# Designing a nanobody against the DNA/RNA-binding protein Alba

Target, Alba from the TACK group of archaea: MSKANKKTEEENVAEQKEAAPSAPQKKSEPNVIYIGKKGVMAYVLSAVLQLSQSPFVVLKSRGRAISKAVDVSQVLINRFGDGKYFVKEVNLGTETLQAPDGTSRNVSTIDIVVSKKA

Starting nanobody (VHH): QVQLVESGGGLVQAGGSLRLSCAASGSPYSFDTMGWYRQAPGKERELVAAIFGGDIRIYADSVKGRFTISRDNAKNTVYLQMNSLKPEDTAVYYCNFIKDTPGNPFGHARMYWGKGTPVTVSS

This is the structural model for those sequences.
């Protein structure tokens, strides 16, 4: 019998967005990629696809995912785009999150705008 | 030293199929990401499909459902099965292999490009 564990489960969600209960804004803002738990290359390649159709992409993340968002931006610029990609804008912020138990906490946020040169 | 050799291109009528292959020779290591790009005359090169990690696949919207990327890591080879071809798929197709440097996710990665294989889809 074929073994299910031989078959790597390909969750091919790199360019498909999933609405999660804790991420009410995950749907379809044009040119926005929310940085989550996938590997850096998944987000990089999604951004490359977006940049083939649009002049810019916004990488959004928060908390511990911020370092990954920065890595995504730098891999984009250094490995892709033939020198045409650059970070146009970085916006830092704070978001207040409410836990189900009634506690709240602040988390840092970042928006990184990666653009193509004309 | 490292050379990428593409094959499988050619002329095909709309609705037809082609299978591209690209193998790396002369490489002392395996690769982390393999992909296919294409460039039509007067257009920028664009990503068509890539495979990476534990065989995670990503596709341009224009080819999703028609093209399938796969690979054989033991042979350092990537494949692109192109079905239901359209005239707008006409381009030179290039394979791309990436070897990451351990501990440095965005610097000093080695990227290799094939010389390209022409695909012409006639109406």
């Amino acid at each position: 019998m074929s073994k299910a564990n031989k078959k790597t489960e390909e969750e091919n969600v790199a360019e498909q967005k999933e609405a999660a209960p804790s991420a009410p804004q995950k749907k379809s803002e044009p040119n926005v990629i929310y940085i989550g738990k996938k590997g850096v290359m998944a987000y990089v390649l999604s951004a490359v696809l977006q940049l083939s159709q649009s002049p810019f992409v916004v990488l959004k993340s928060r908390g511990r995912a911020i370092s990954k968002a920065v890595d995504v931006s730098q891999v984009l610029i250094n490995r892709f785009g033939d020198g045409k990609y650059f970070v146009k804008e970085v916006n830092l912020g704070t978001e207040t999150l409410q836990a189900p138990d009634g506690t709240s906490r602040n988390v840092s946020t970042i928006d990184i705008v990666v653009s193509k040169k004309a | 030293q490292v050379q990428l050799v593409e094959s499988g291109g050619g002329l095909v009528q709309a609705g037809g199929s082609l299978r591209l292959s690209c193998a790396a020779s002369g490489s002392p290591y395996s690769f982390d990401t393999m992909g296919w790009y294409r460039q039509a005359p007067g257009k920028e090169r664009e990503l068509v499909a890539a495979i990476f990690g534990g065989d995670i696949r990503i596709y341009a919207d224009s080819v999703k459902g028609r093209f399938t990327i796969s690979r054989d890591n033991a042979k350092n080879t990537v494949y692109l099965q192109m079905n239901s071809l359209k005239p707008e798929d006409t381009a030179v197709y290039y394979c791309n292999f990436i070897k990451d440097t351990p501990g440095n996710p965005f610097g000093h990665a080695r990227m290799y490009w094939g010389k390209g294989t022409p695909v012409t889809v006639s109406s």

The site was a largely helical surface of Alba. The binder's CDR2 and framework L47 lay against the helix bearing target L45 and L49, while CDR3 met the helix bearing target V75 and R79. Binder E44 formed a salt bridge with target K84.

Nothing here was measured: all structures and effects on binding were computed. Residues are numbered sequentially along each chain, without antibody numbering. Edits always refer to the binder, and each candidate was compared with its parent, the best design up to that point.

## The CDR loops and the two helices

Introducing I58K in CDR2 was predicted to raise binding. Isoleucine had packed against target L45, S46 and L49. Lysine kept those contacts, reached A42 and hydrogen-bonded to S46, probably because it combines a long hydrocarbon stem with a polar tip. The pose shifted, bringing binder I98 against target F80. This candidate became the parent.

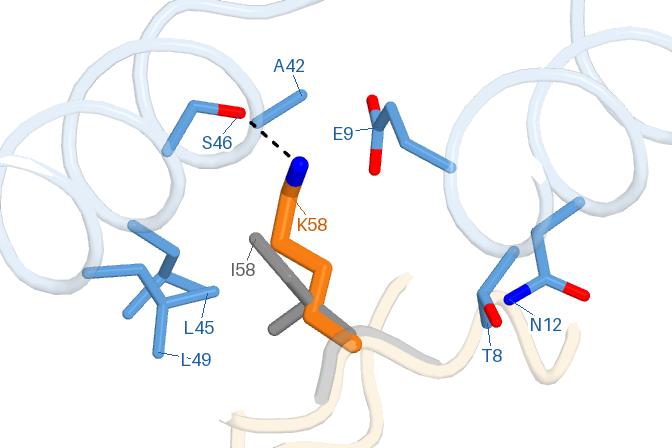
I58K near target A42, L45, S46 and L49, with the old side chain in gray, the new one in orange and target residues in blue. Only one of the repeated predictions is pictured each time, with dashes for its possible hydrogen bonds; only those that persist from model to model count as bonds in the text.

With R57L, I98L and F106W together, modelled engagement of the target waned sharply. In the parent, binder I98 had touched target F80, binder F106 had rested on target D71, Q74 and V75, and binder R57 had no stable partner. The candidate could not be placed reliably, so contacts offered no explanation. The parent was kept.

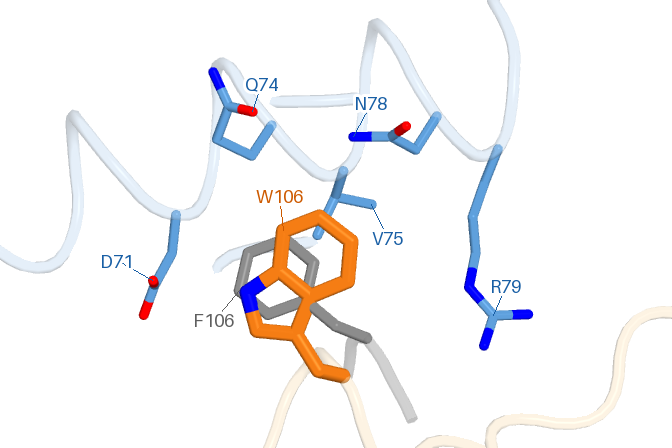
F106W beside target D71, Q74, V75, N78 and R79.

Grafting T33V, I56E and A109F onto the parent improved its predicted grip. In CDR1, V33 settled on target M41, which threonine had only grazed. In CDR2, E56 formed a new salt bridge with target K38. In CDR3, F109 kept alanine's backbone hydrogen bond to target R79 and added packing on M41 and V75. The pose moved and some packing elsewhere was lost. Each edit made chemical sense, though none could be credited alone, and all three were carried forward.

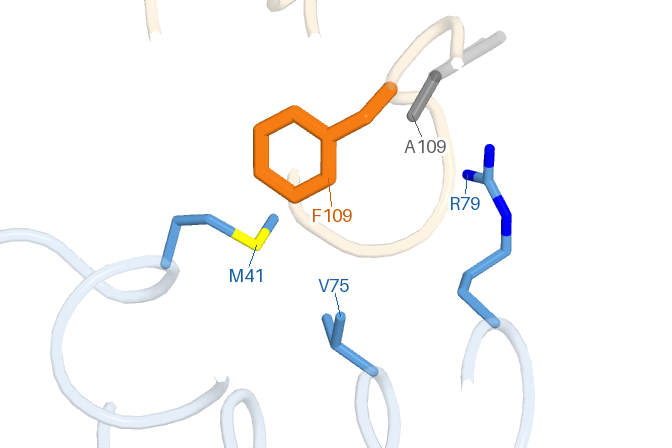
A109F beside target M41, V75 and R79.

The combination V33G, F106G and F109W made computed binding much worse, and no trustworthy pose emerged. The glycines removed side chains that had covered target M41, D71, Q74 and V75, while tryptophan added bulk where phenylalanine had met M41 and V75. Lost packing, looser loops or crowding could each have contributed.

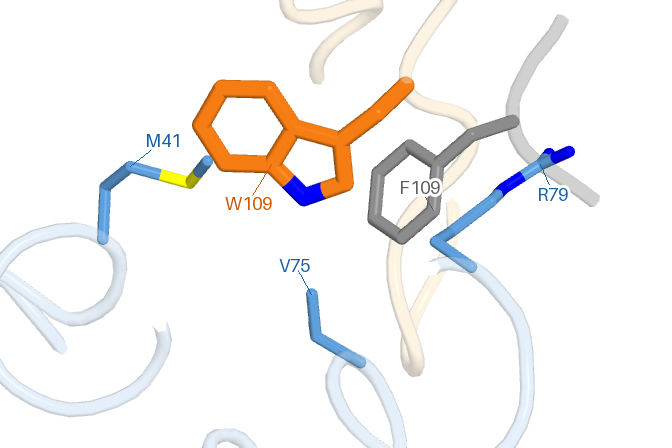
F109W beside target M41, V75 and R79.

For the K58A variant, predicted affinity declined. Lysine had packed on target A42, L45 and S46 and hydrogen-bonded to S46, whereas alanine merely brushed L49. Those contacts seemed to outweigh any cost of lysine's positive charge lying near target K38.

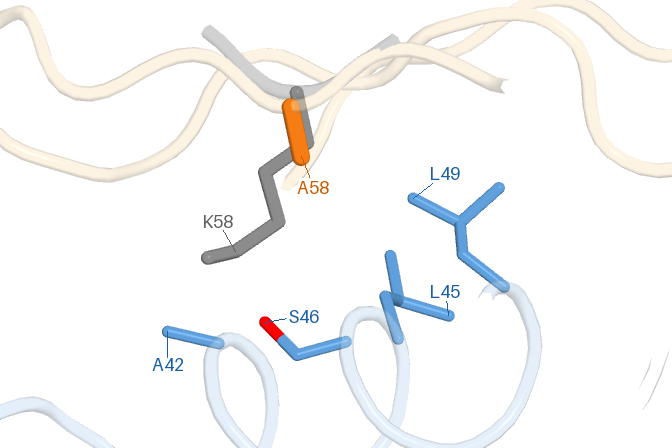
K58A beside target A42, L45, S46 and L49.

Introducing F52D in CDR2 left predicted binding about intact. Phenylalanine had covered target M41, A42 and L45; aspartate instead formed a salt bridge with K38. In the shifted pose, binder V33 and A50 took up nonpolar contacts while binder K58 lost some packing. The gains and losses apparently balanced, and the parent stayed.

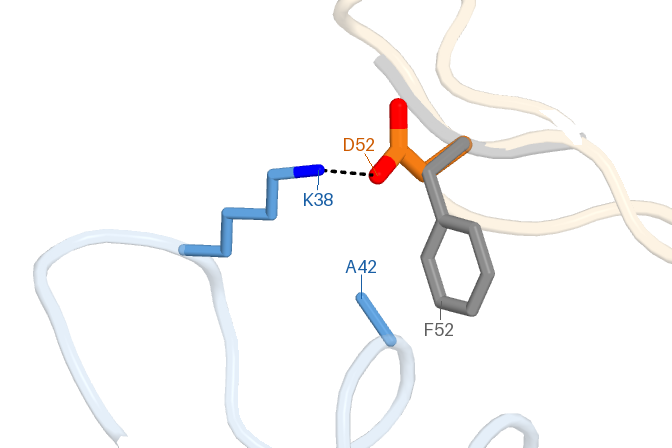
F52D near target K38 and A42, with the old binder laid onto the new pose.

Modelled engagement by the F106W variant persisted essentially unchanged. As the pose adjusted, the larger ring kept target Q74 and V75 and exchanged D71 for N78. The edit was not retained, but its tolerance suggested that tryptophan alone had not caused the earlier large drop with R57L and I98L.

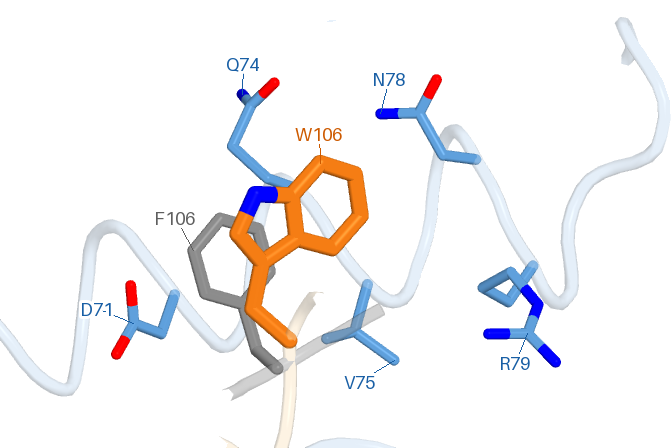
F106W beside target D71, Q74, V75, N78 and R79.

Grafting V33L, F52Y and K58I onto the parent loosened its predicted grip. Binder L33 added contact with target L45, binder Y52 lost target M41, and binder I58 packed on the helix without hydrogen-bonding to target S46. The salt bridge from binder E56 to target K38 also disappeared. Losing these polar links was a plausible cause, although the edits were not separated.

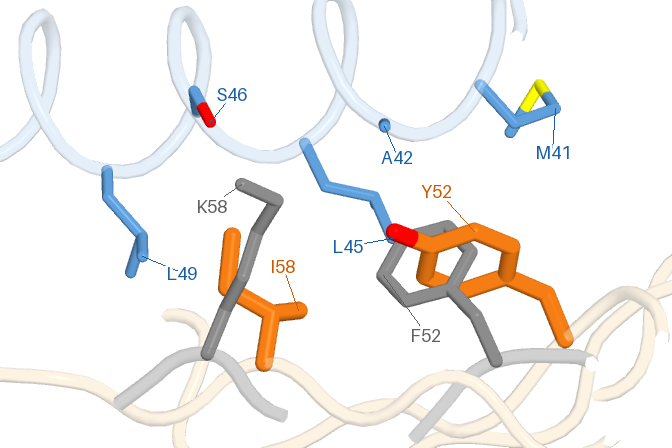
K58I and F52Y beside target M41, A42, L45, S46 and L49.

## CDR3 and the surface around target M41, V75 and R79

The single edit F109Y worsened computed binding. Tyrosine still touched target M41 but lost V75 and the backbone hydrogen bond to R79. The pose shifted, and binder V33 also left target M41. The added hydroxyl may have been hard to accommodate on this nonpolar patch.

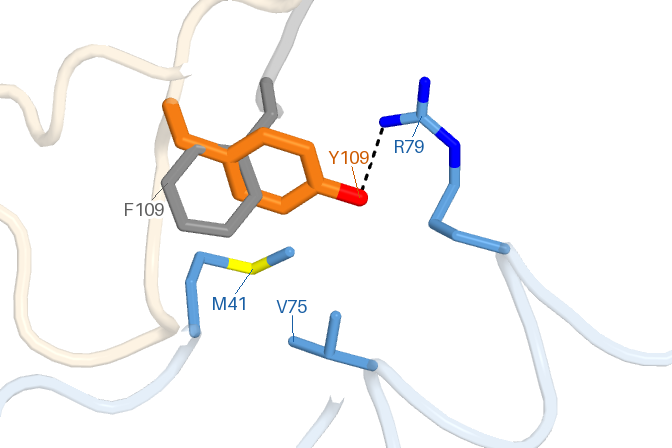
F109Y beside target M41, V75 and R79.

For the F109V variant, predicted affinity held roughly steady. Valine gave up the packing on target M41 and V75 but preserved the backbone bond to R79, and a change of pose brought binder M111 against that arginine. Set beside tyrosine, this suggested that the backbone bond mattered more than an aromatic ring. The parent kept F109.

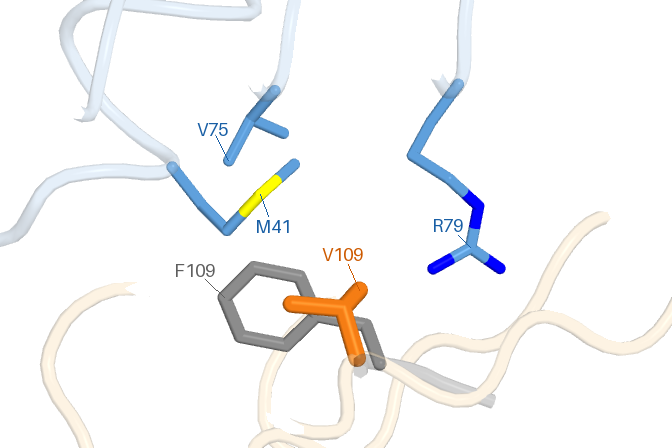
F109V beside target M41, V75 and R79.

Introducing F52D, F106P and R110V together was predicted to lower binding. Binder D52 again traded nonpolar packing for a salt bridge with target K38. Binder P106 touched target R79 instead of D71, Q74 and V75, and binder V110 lost arginine's faint contact with target R79. Since F52D alone had been neutral, the CDR3 edits or the combination were probably responsible.

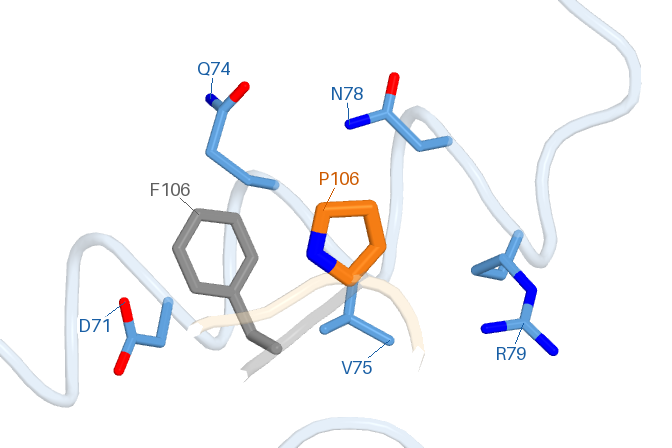
F106P beside target D71, Q74, V75, N78 and R79.

With K58E, H108F and F109M, modelled engagement waned. Binder E58 kept a hydrogen bond to target S46 but none of lysine's packing. Binder M109 lay against target M41, V75 and R79 without the backbone bond, and binder position 108 made no lasting contact before or after. Either loss could have mattered.

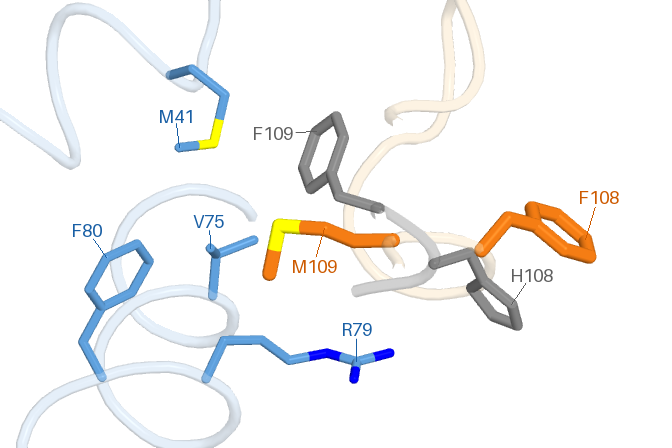
F109M and H108F near target M41, V75, R79 and F80.

## CDR2 and the surface from target K38 to S46

Grafting K58H onto the parent greatly loosened its predicted grip and left no dependable pose to inspect. A short, rigid ring may have been unable to reproduce lysine's combination of packing along target A42 and L45 and bonding to S46, but the size of the drop remained unexplained.

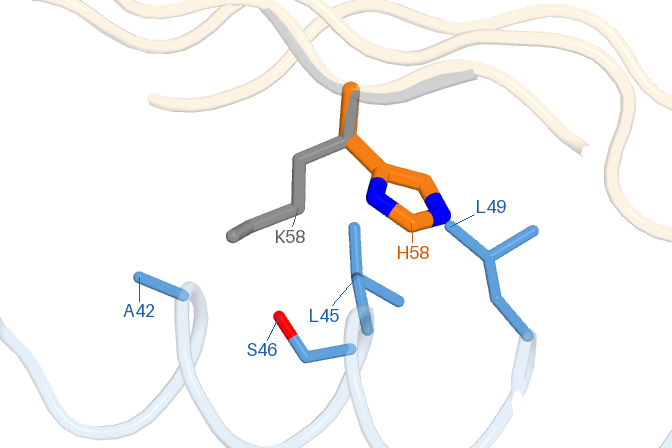
K58H beside target A42, L45, S46 and L49, with the variant laid onto the parent's pose.

The edit E56W made computed binding worse. Tryptophan packed on target E15, K38 and A42 but could not replace glutamate's salt bridge with K38, and binder K58 lost contact with target A42. Here a complementary charge appeared to be worth more than a broad nonpolar surface.

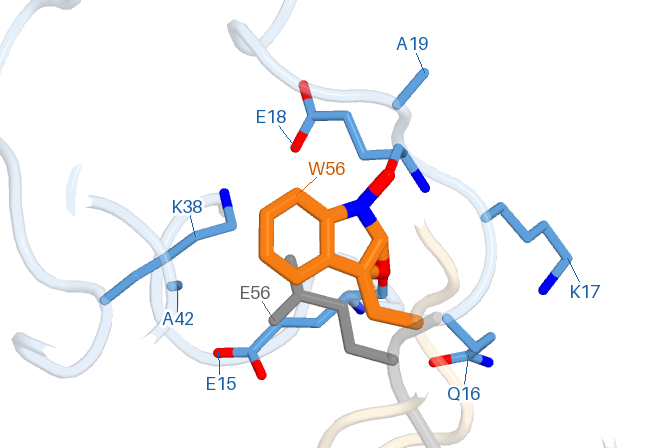
E56W near target E15, K38 and A42.

## Loop contacts with target A42, D71 and Q74

For the variant carrying F52L and G107F, predicted affinity improved. Binder L52 covered target M41, A42 and L45, as phenylalanine had. Binder F107 kept glycine's backbone bond to target R79 and took over packing on Q74 from binder F106. Binder K58 also gained a hydrogen bond to the backbone of target A42, while losing its packing on S46. The pair was carried forward, with the credit undivided.

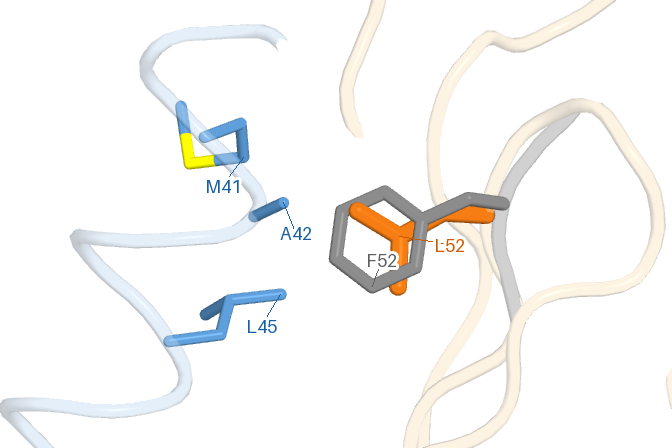
F52L beside target M41, A42 and L45.

Introducing F107T into this new parent was predicted to lower binding. Threonine held neither the packing on target Q74 nor the backbone bond to R79. Both glycine and phenylalanine had allowed that bond, so a side chain branching close to the backbone may have disfavored the necessary loop shape.

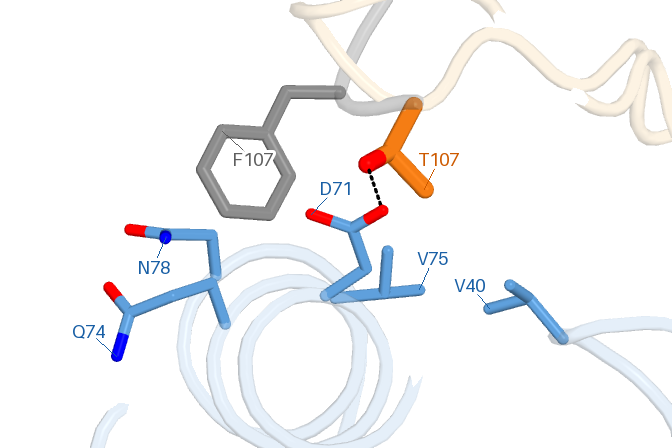
F107T near target V40, D71, Q74, V75 and N78.

With L52D, F106P and R110E, modelled engagement waned. Binder D52 left the nonpolar patch for a salt bridge with target K38, and binder K58 lost its hold on target A42 and L45. Binder P106 lacked phenylalanine's contact with target D71, and binder position 110 stayed unengaged. New contacts elsewhere, including one from binder D61 to target Q53, apparently did not compensate.

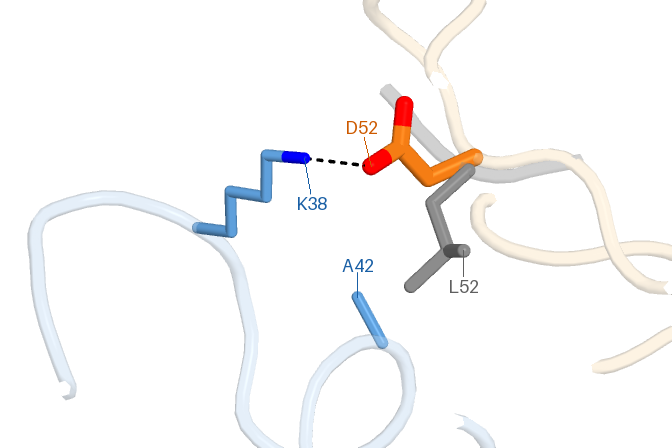
L52D near target K38 and A42, with the old binder laid onto the new pose.

Grafting D55G, T101L and F106P onto the parent improved its predicted grip. This time binder P106 kept target D71 and also reached V40, while binder V33 moved from target M41 to L45 and binder L52 lost L45. Binder positions 55 and 101 had no stable partners before or after, so any contribution from them was probably indirect. Proline had appeared in two weaker combinations, which suggested that its value depended on context. All three edits were kept.

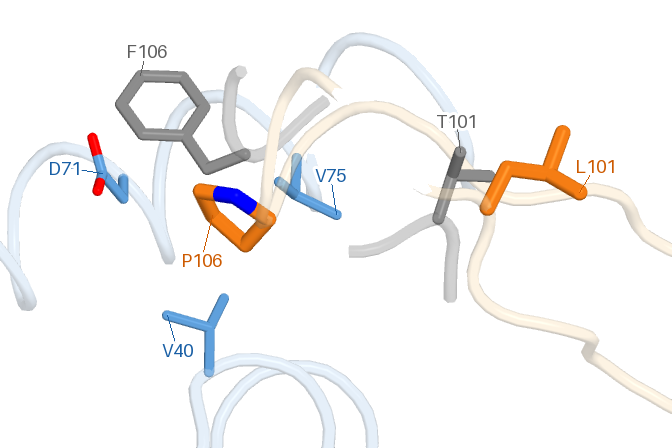
F106P and T101L near target V40, D71 and V75.

## The whole interface

That candidate was the best overall, with a confidently modelled interface and far better predicted binding than the start. It carried T33V, F52L, D55G, I56E, I58K, T101L, F106P, G107F and A109F.

Final nanobody: QVQLVESGGGLVQAGGSLRLSCAASGSPYSFDVMGWYRQAPGKERELVAAILGGGERKYADSVKGRFTISRDNAKNTVYLQMNSLKPEDTAVYYCNFIKDLPGNPPFHFRMYWGKGTPVTVSS

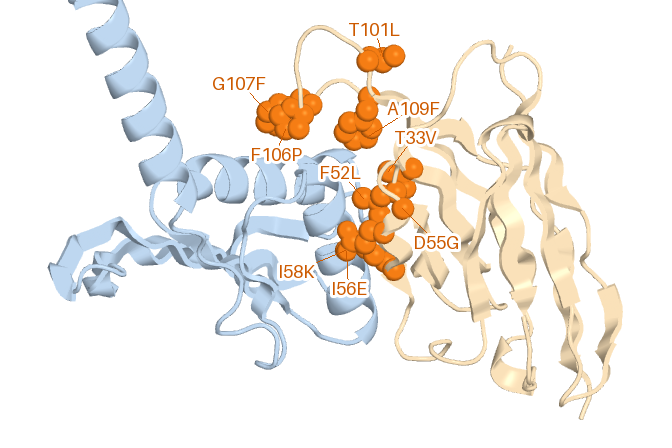
The final complex, with the target in pale blue, the binder in pale orange and side chains that differ from the start as orange spheres.

The predictions favored nonpolar cover for target M41, A42, L45, V48 and L49, supplied by binder V33, L47, L52, I98 and F109, with polar partners around it. The clearest preference was lysine at binder position 58, able both to pack along the helix and to hydrogen-bond to target S46. Glutamate at binder position 56 suited target K38. Framework E44 and D61 paired with target K84 and Q53, though neither was varied.

In CDR3, the predictions favored a loop whose backbone at positions 107 and 109 could hydrogen-bond to target R79. Phenylalanine suited both, packing on target V75 in the final design, and valine was tolerated at 109. Binder position 106 accepted an aromatic ring or, in the final context, proline.

The single edits to avoid, by these predictions, were alanine and especially histidine at binder position 58, tryptophan at 56, threonine at 107 and tyrosine at 109. Aspartate at 52 brought no net gain. Extra bulk or a new salt bridge was not enough when it displaced a contact the binder already had.